Researcher: The surface this nanobody covers is a face of short strands and a neighbouring helix on a pentapeptide repeat-containing protein from Cohnella faecalis, possibly one domain of it.

The target sequence is MGTGKGMELTGCYFENVIFDNCSLEGAMFSESYFYNCSFRNVNLSGARFSGYFENILDFTDVQLHGSHISIYTDQDSYERLRQDRNFGNKIKFVRAKEKSDLEISRESYKKNALRRSNMEE

The starting nanobody is QVQLAETGGGLVQPGGARTLSCAASESIDSFELIGWYRQAPGKPRELVAEIDSDGDTWYGDSLKGRFTISRDNAANTVNLQMNNLAPEDTALYYCNALIEVRFFLRNYWGQGTQVTVSS

A model of the two together, with the target as the first chain:
Amino acid sequence: MGTGKGMELTGCYFENVIFDNCSLEGAMFSESYFYNCSFRNVNLSGARFSGYFENILDFTDVQLHGSHISIYTDQDSYERLRQDRNFGNKIKFVRAKEKSDLEISRESYKKNALRRSNMEE
Amino acid sequence: QVQLAETGGGLVQPGGARTLSCAASESIDSFELIGWYRQAPGKPRELVAEIDSDGDTWYGDSLKGRFTISRDNAANTVNLQMNNLAPEDTALYYCNALIEVRFFLRNYWGQGTQVTVSS
Repeated sequence: MGTGKGMELTGCYFENVIFDNCSLEGAMFSESYFYNCSFRNVNLSGARFSGYFENILDFTDVQLHGSHISIYTDQDSYERLRQDRNFGNKIKFVRAKEKSDLEISRESYKKNALRRSNMEE
Repeated sequence: QVQLAETGGGLVQPGGARTLSCAASESIDSFELIGWYRQAPGKPRELVAEIDSDGDTWYGDSLKGRFTISRDNAANTVNLQMNNLAPEDTALYYCNALIEVRFFLRNYWGQGTQVTVSS
């Protein structure tokens, strides 16, 4: 197994997921939506995230060395991320959006995820 | 569908300079983020540099000071000026663009251009 190759997930929809005491080192979560998710004691070193983070419930003890975050969030989550000592001064591209716009995006990602699941089954 | 085409790769001597260019099939003014990643054999892909629609830039932690990203709106390209190149900079360099299409964020990647710094 080659070192440094992380998990690659694209177009995923995560709802109410707790990422706890795990390593996502080098992971790529491209074009994905995270709704009501928590990150606790997670190694995101070298990881790349792009997509939407809505209503982040917890972002504690997250390692971000060499990571890249390109996301849209709701305003409350934006403030939480900027105040986190492990994240705040390492923000790449993070922008707050109105909740009504996020809701439309969330439903679109959710619909896409369900459609793909039904096609596989 | 957005297409990205990288140019400027090749063989360069240590200490040399090189400019990579990424041409986009649509106006780069509409992109949320566009920039460069690189991947050396056996290593994960890493951020080199990127620039957003407001002109703000971000660089990989170990690359600041030697590399400069810029936009050329007239040519509709994003350029990476690389100075004082070392063998450690040998990698396949990819252009990446992040674009919000309606309510989805989409990533588009070029095919990559090889930069090889001879030892």

Numbering is sequential along each chain, with no antibody scheme. How do the two meet?

Modeller: The binder's CDR3 lies between the target's strands and helix, near Y52, Y72 and Y109. CDR1 and CDR2 reach toward target F93 and R95, and the framework rests on target R48 and H68. Every structure and binding outcome here is computed, and none has experimental support.

Researcher: Say the first round puts L105F into CDR3. Is that a predicted gain, a loss, or no real change in binding?

Modeller: A predicted loss. Binder L105 packs against target G51, Y52 and Y72, and its backbone hydrogen-bonds to Y109. The variant has no reliable placement, perhaps because a rigid ring fits that space less well. The starting design remains the parent, our best so far.

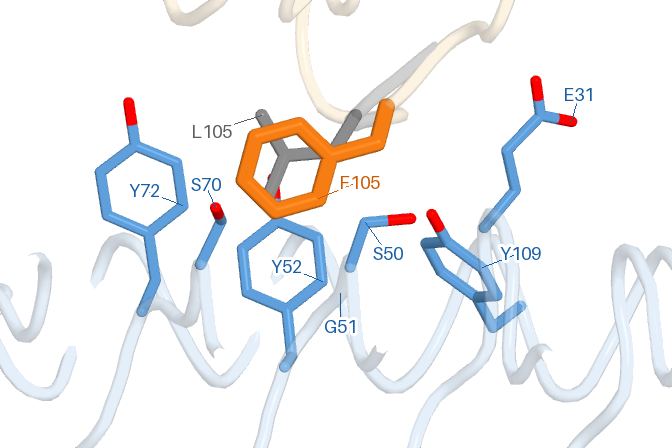
L105F near target G51, Y52, Y72 and Y109, with the old side chain gray, the new one orange and target residues blue. In every panel, a dashed line is a polar contact in that particular model; the text counts only contacts that most of the models share.

Researcher: Is L33K with E100L expected to improve on the parent?

Modeller: No, it's a predicted step backward. Binder L33, in CDR1, rests on target F93. Binder E100, in CDR3, hydrogen-bonds to target Y52 and pairs with K97, which leucine cannot do. The variant docks uncertainly, and either mutation could be responsible.

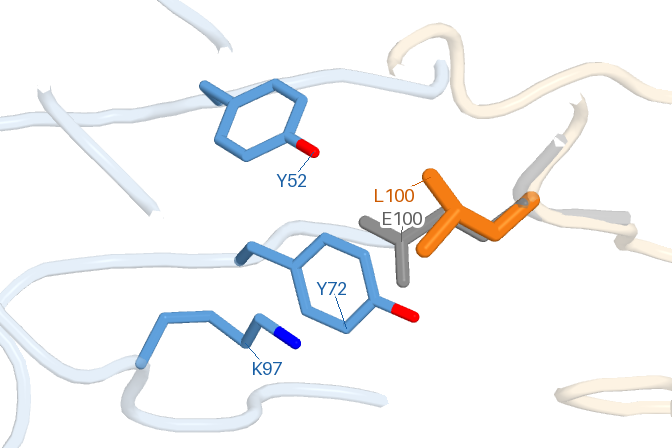
E100L beside target Y52, Y72 and K97.

Researcher: Do F103P and L105Y together strengthen or weaken the modelled complex?

Modeller: They weaken it, leaving no dependable pose. Binder F103 packs on the target helix at I104 and S105, with backbone hydrogen bonds to Y52 and S105. Proline lacks a backbone NH and restricts the loop, while tyrosine again puts a ring in place of L105. Both are plausible causes.

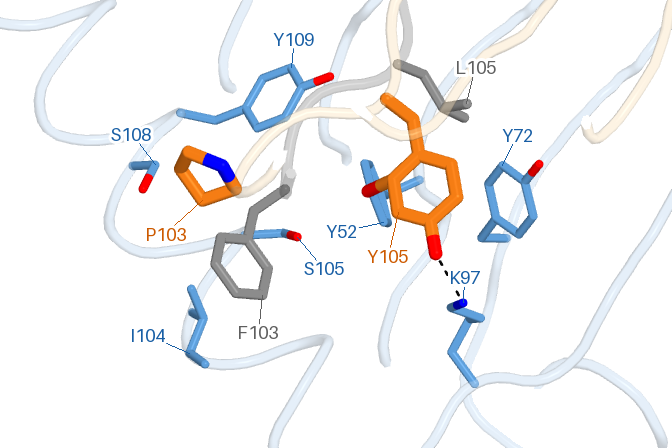
F103P and L105Y among target Y52, Y72, I104, S105 and Y109.

Researcher: Is the variant with F104D and R106L predicted to be the better binder?

Modeller: No, predicted worse, and its position is unresolved. Binder F104 covers target S108, Y109 and N112, while binder R106 leans on target E31. A short, charged aspartate probably covers that helix poorly, though leucine's share is unknown.

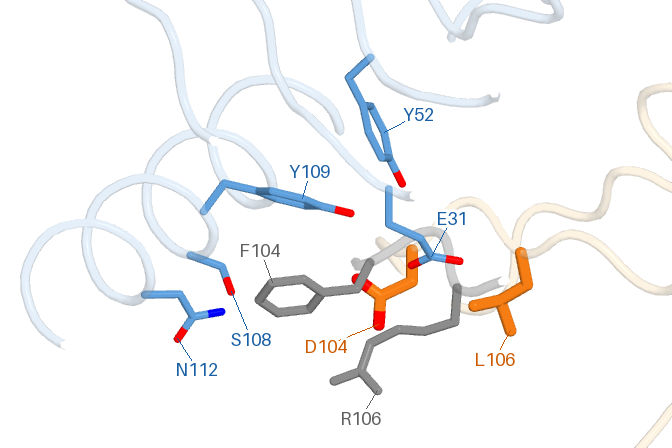
F104D and R106L near target E31, S108, Y109 and N112.

Researcher: Say we combine S53Y and N107R. What is the predicted change in binding?

Modeller: A loss. Binder S53, in CDR2, hydrogen-bonds to target R95, and binder N107 to target R48 and S50. The variant finds no convincing fit. Both replacements are bulkier, and the new arginine might also repel target R48.

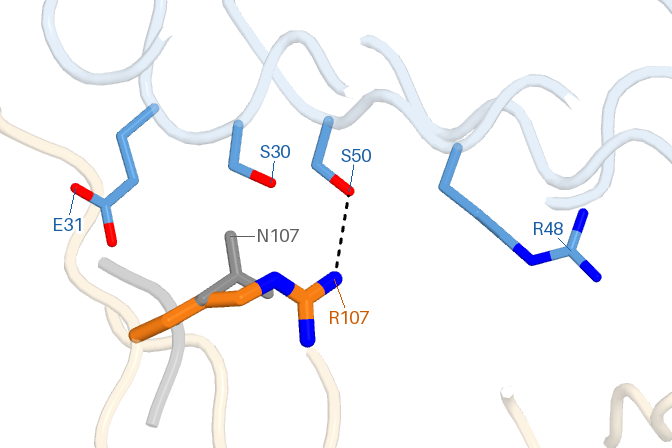
N107R beside target S30, E31, R48 and S50.

Researcher: Is F104L with L105N a predicted improvement?

Modeller: No, it's a step backward, without a trustworthy pose. Leucine offers the target helix less surface than binder F104 does, and asparagine puts a polar group where binder L105 meets two target tyrosines. Either could cost packing.

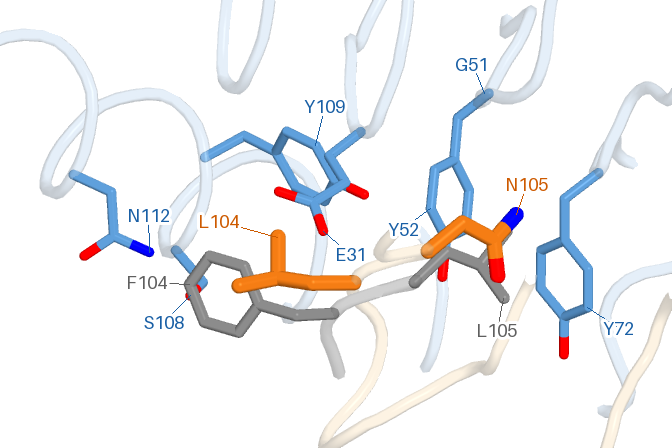
F104L and L105N near target Y52, Y72, S108, Y109 and N112.

Researcher: What do L33R and L98Y do to the predicted strength of the complex?

Modeller: They weaken it, and the docking becomes uncertain. Binder L98, in CDR3, only grazes target S50 and S70, but a tyrosine may lack room there. Arginine replaces the leucine resting on target F93 and brings positive charge to an already basic area.

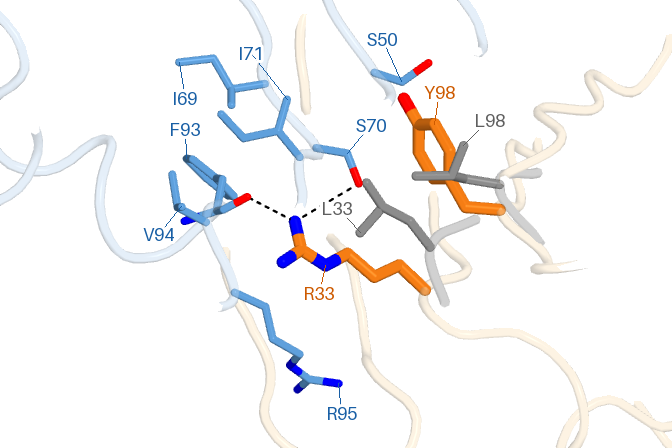
L33R and L98Y near target S50, S70, F93 and R95.

Researcher: Is F103W alone predicted to bind better?

Modeller: No, predicted comparable. Tryptophan keeps the packing on target I104 and S105 and the backbone bond to S105, though not the one to Y52. The larger ring finds no new partner, and the starting design is still the parent.

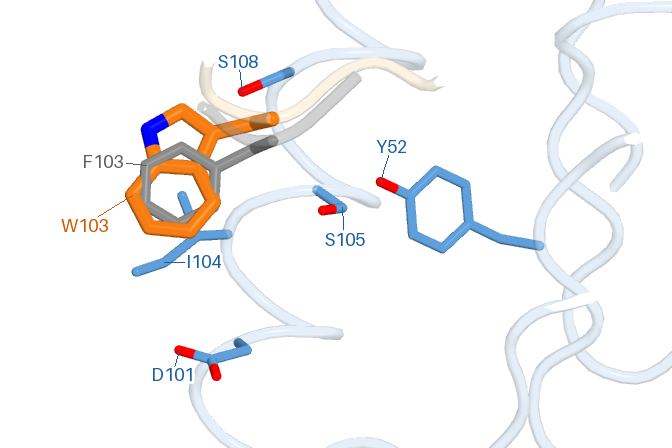
F103W against target Y52, I104 and S105.

Researcher: Say we introduce L33E and F104Y. Gain, loss, or no real change in the prediction?

Modeller: A gain, and this becomes the parent. Binder E33 trades the packing on target F93 for salt bridges with R48 and K92 and a hydrogen bond to S70. Binder Y104 keeps the helix packing, adds a hydrogen bond to target N112 and touches E31.

Elsewhere, binder F103 reaches target D101 but loses its backbone bond to Y52, and binder D52 and D54 lose their salt bridges with target R95. Both mutations look chemically well matched, so neither gets sole credit.

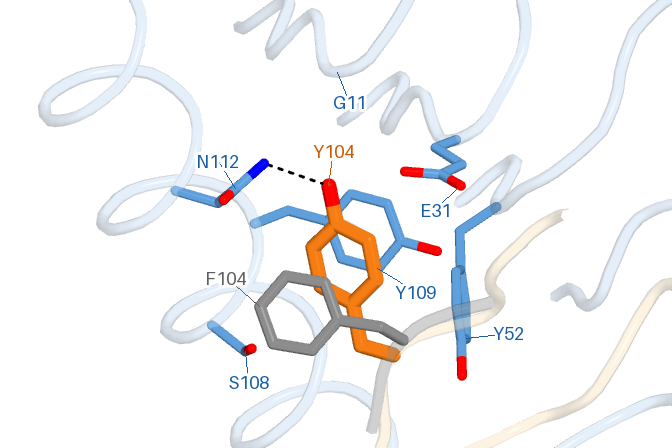
F104Y beside target E31, S108, Y109 and N112.

Researcher: Is D52K with Y104E expected to improve on this new parent?

Modeller: No, it's a predicted step backward, with no settled pose. Binder D52 just brushes target K92, which a lysine could repel. Glutamate removes the ring of binder Y104 from the helix and puts an acid near target E31. Both acids tried at 104 accompany losses, though each comes with a second mutation.

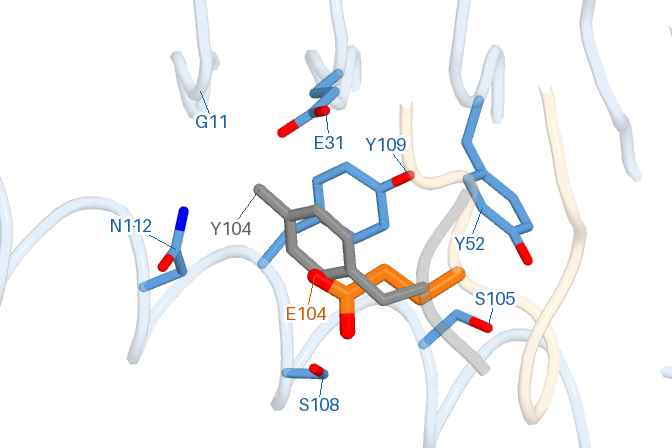
Y104E, laid onto the earlier design's pose, near target E31, S108, Y109 and N112.

Researcher: Do S53N and R106M strengthen or weaken the predicted complex?

Modeller: They weaken it greatly, and the binder cannot be placed with confidence. Binder S53 has no steady contact in this parent, while binder R106 forms a salt bridge with target E31 that methionine cannot make. These contacts alone don't explain so large a drop.

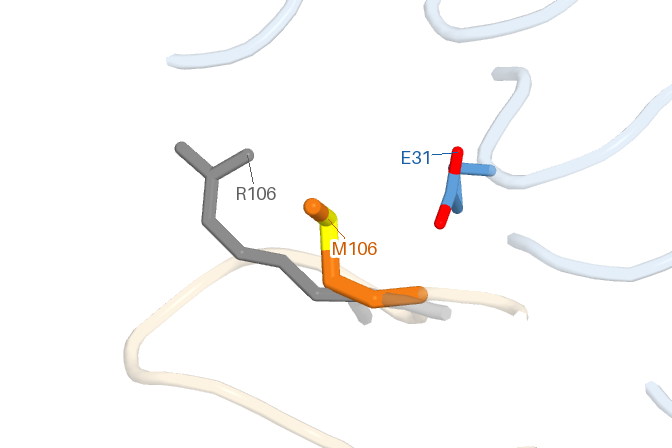
R106M beside target E31.

Researcher: On the current parent, is F103W predicted to be the better binder?

Modeller: No, predicted worse. Tryptophan still packs on target D101, I104 and S105 and regains the backbone bond to Y52, while binder D61 adds a hydrogen bond to target H65. The contacts don't account for the loss, but the same mutation evidently can fare differently in different parents.

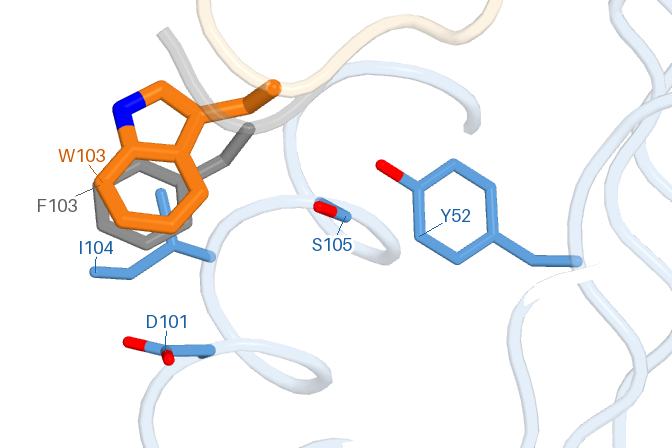
F103W against target Y52, D101, I104 and S105.

Researcher: Say we make N107D alone. How does predicted binding change?

Modeller: A large gain, and it is carried forward. Binder N107 hydrogen-bonds to target S50 and, through its backbone, to E31. Aspartate keeps both, adds a hydrogen bond to S30 and forms a salt bridge with R48. Binder N96 also gains a bond to target R48, while binder R106 stops packing on target E31. The likely reason for the gain is a charge that complements the arginine, in nearly the same shape.

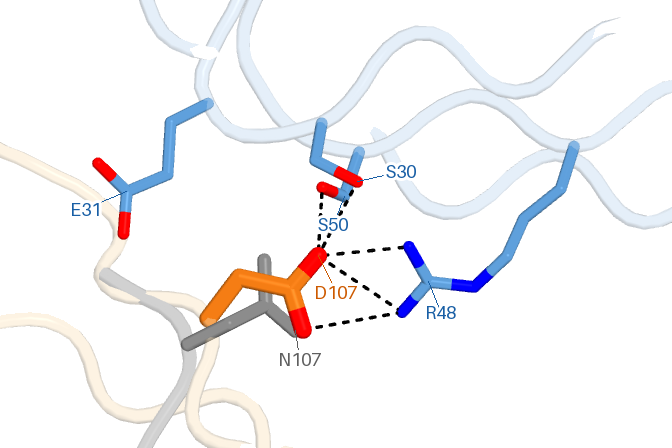
N107D among target S30, E31, R48 and S50.

Researcher: Is F103L a predicted improvement on that parent?

Modeller: No, it's on par, so the parent stays. Leucine packs on target D101 and I104, gives up the packing on S105, and has backbone bonds to both Y52 and S105. An aromatic ring seems unnecessary here.

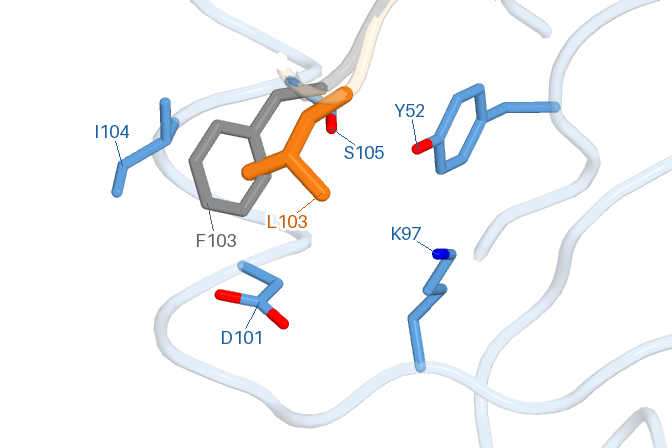
F103L near target Y52, D101, I104 and S105.

Researcher: Does F103Y strengthen or weaken the modelled complex?

Modeller: It does neither. Tyrosine reproduces phenylalanine's contacts with target D101, I104 and S105, and its hydroxyl finds no partner. The binder keeps F103.

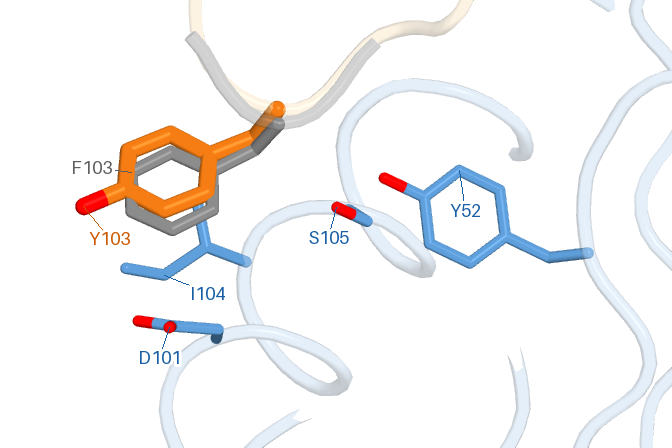
F103Y against target D101, I104 and S105.

Researcher: Is the R106F variant predicted to bind better?

Modeller: Yes, predicted better, and it becomes the parent. The salt bridge from binder R106 to target E31 goes, and phenylalanine hardly reaches that residue. Binder Y104 now hydrogen-bonds to target E31, while binder R45 loses a salt bridge with target E8.

The benefit may be indirect, through how the loop sits. Leucine and methionine at 106 appear in losing pairs on earlier parents, so this doesn't show that any hydrophobic residue will do.

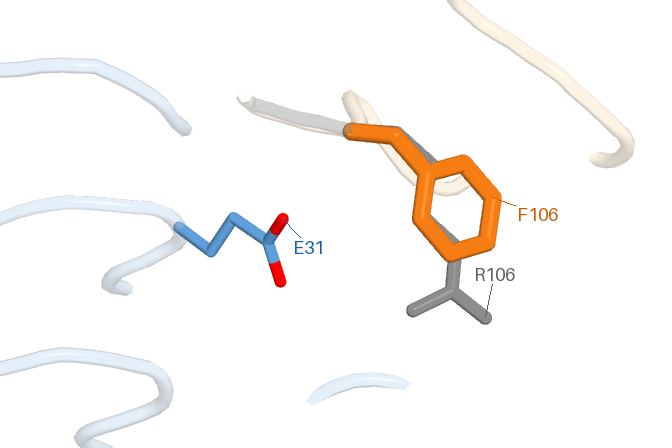
R106F beside target E31.

Researcher: Say we pair E50G with F103L. Is a gain or a loss predicted?

Modeller: No real change, so the parent stays. Binder E50, in CDR2, hydrogen-bonds to target H68 and forms a salt bridge with K92, whereas glycine makes no lasting contact. Binder E33 picks up a bond to target H68 and binder R45 regains target E8, which may compensate. Leucine at 103 makes the same contacts as before.

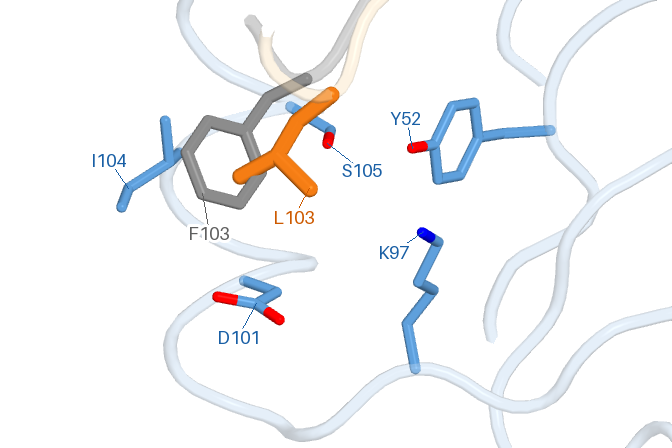
F103L near target Y52, D101, I104 and S105.

Researcher: Is E50G with W58I expected to improve on the parent?

Modeller: No, it's predicted to be on par, and neither is kept. Binder W58, in CDR2, packs on target K92, and isoleucine touches both K92 and H68. Glycine again gives up the glutamate's contacts, and binder E33 again bonds to target H68.

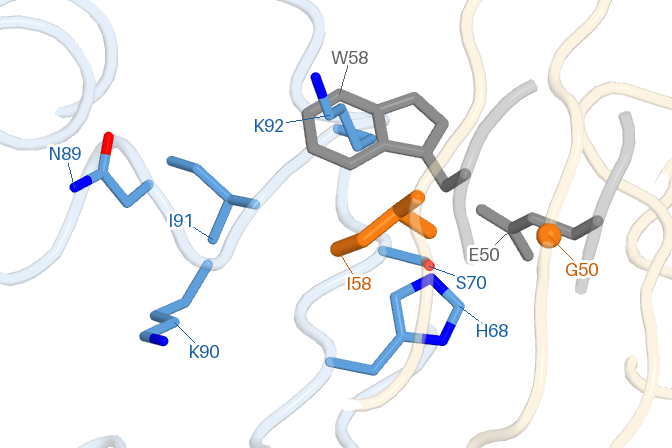
E50G and W58I near target H68 and K92.

Researcher: Which design comes out best overall?

Modeller: The one carrying L33E, F104Y, R106F and N107D. It is predicted to bind far better than the start, although its modelled interface is only moderately confident.

Its sequence is QVQLAETGGGLVQPGGARTLSCAASESIDSFEEIGWYRQAPGKPRELVAEIDSDGDTWYGDSLKGRFTISRDNAANTVNLQMNNLAPEDTALYYCNALIEVRFYLFDYWGQGTQVTVSS

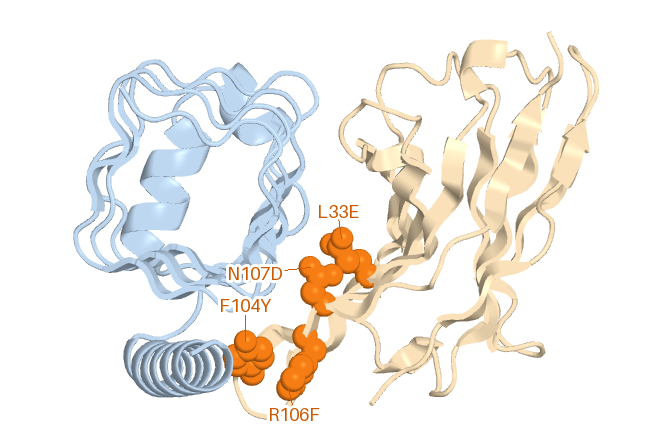
The final complex, with the target pale blue, the binder pale orange and side chains that differ from the start as orange spheres.

Researcher: So what does this target want from a binder?

Modeller: The predictions favor acids facing its basic residues. The clearest case is binder D107, between target S30, S50 and R48. Binder E100 pairs with target K97, and binder D52 and D54 with target K92 and R95. Binder E33, introduced alongside Y104, retains a hydrogen bond to target S70.

In CDR3 they also favor tyrosine at binder 104, covering the helix and bonding to target E31 and N112, leucine at 105 against target Y72, and phenylalanine at 106. Binder 103 accepts phenylalanine, tyrosine or leucine, and CDR2 positions 50 and 58 appear forgiving.

Single mutations argue against phenylalanine at binder 105 and, depending on the parent, tryptophan at 103. On the weaker evidence of pairs, the predictions disfavor positive charge at binder 33, 52 or 107, proline at 103, and acids at 104.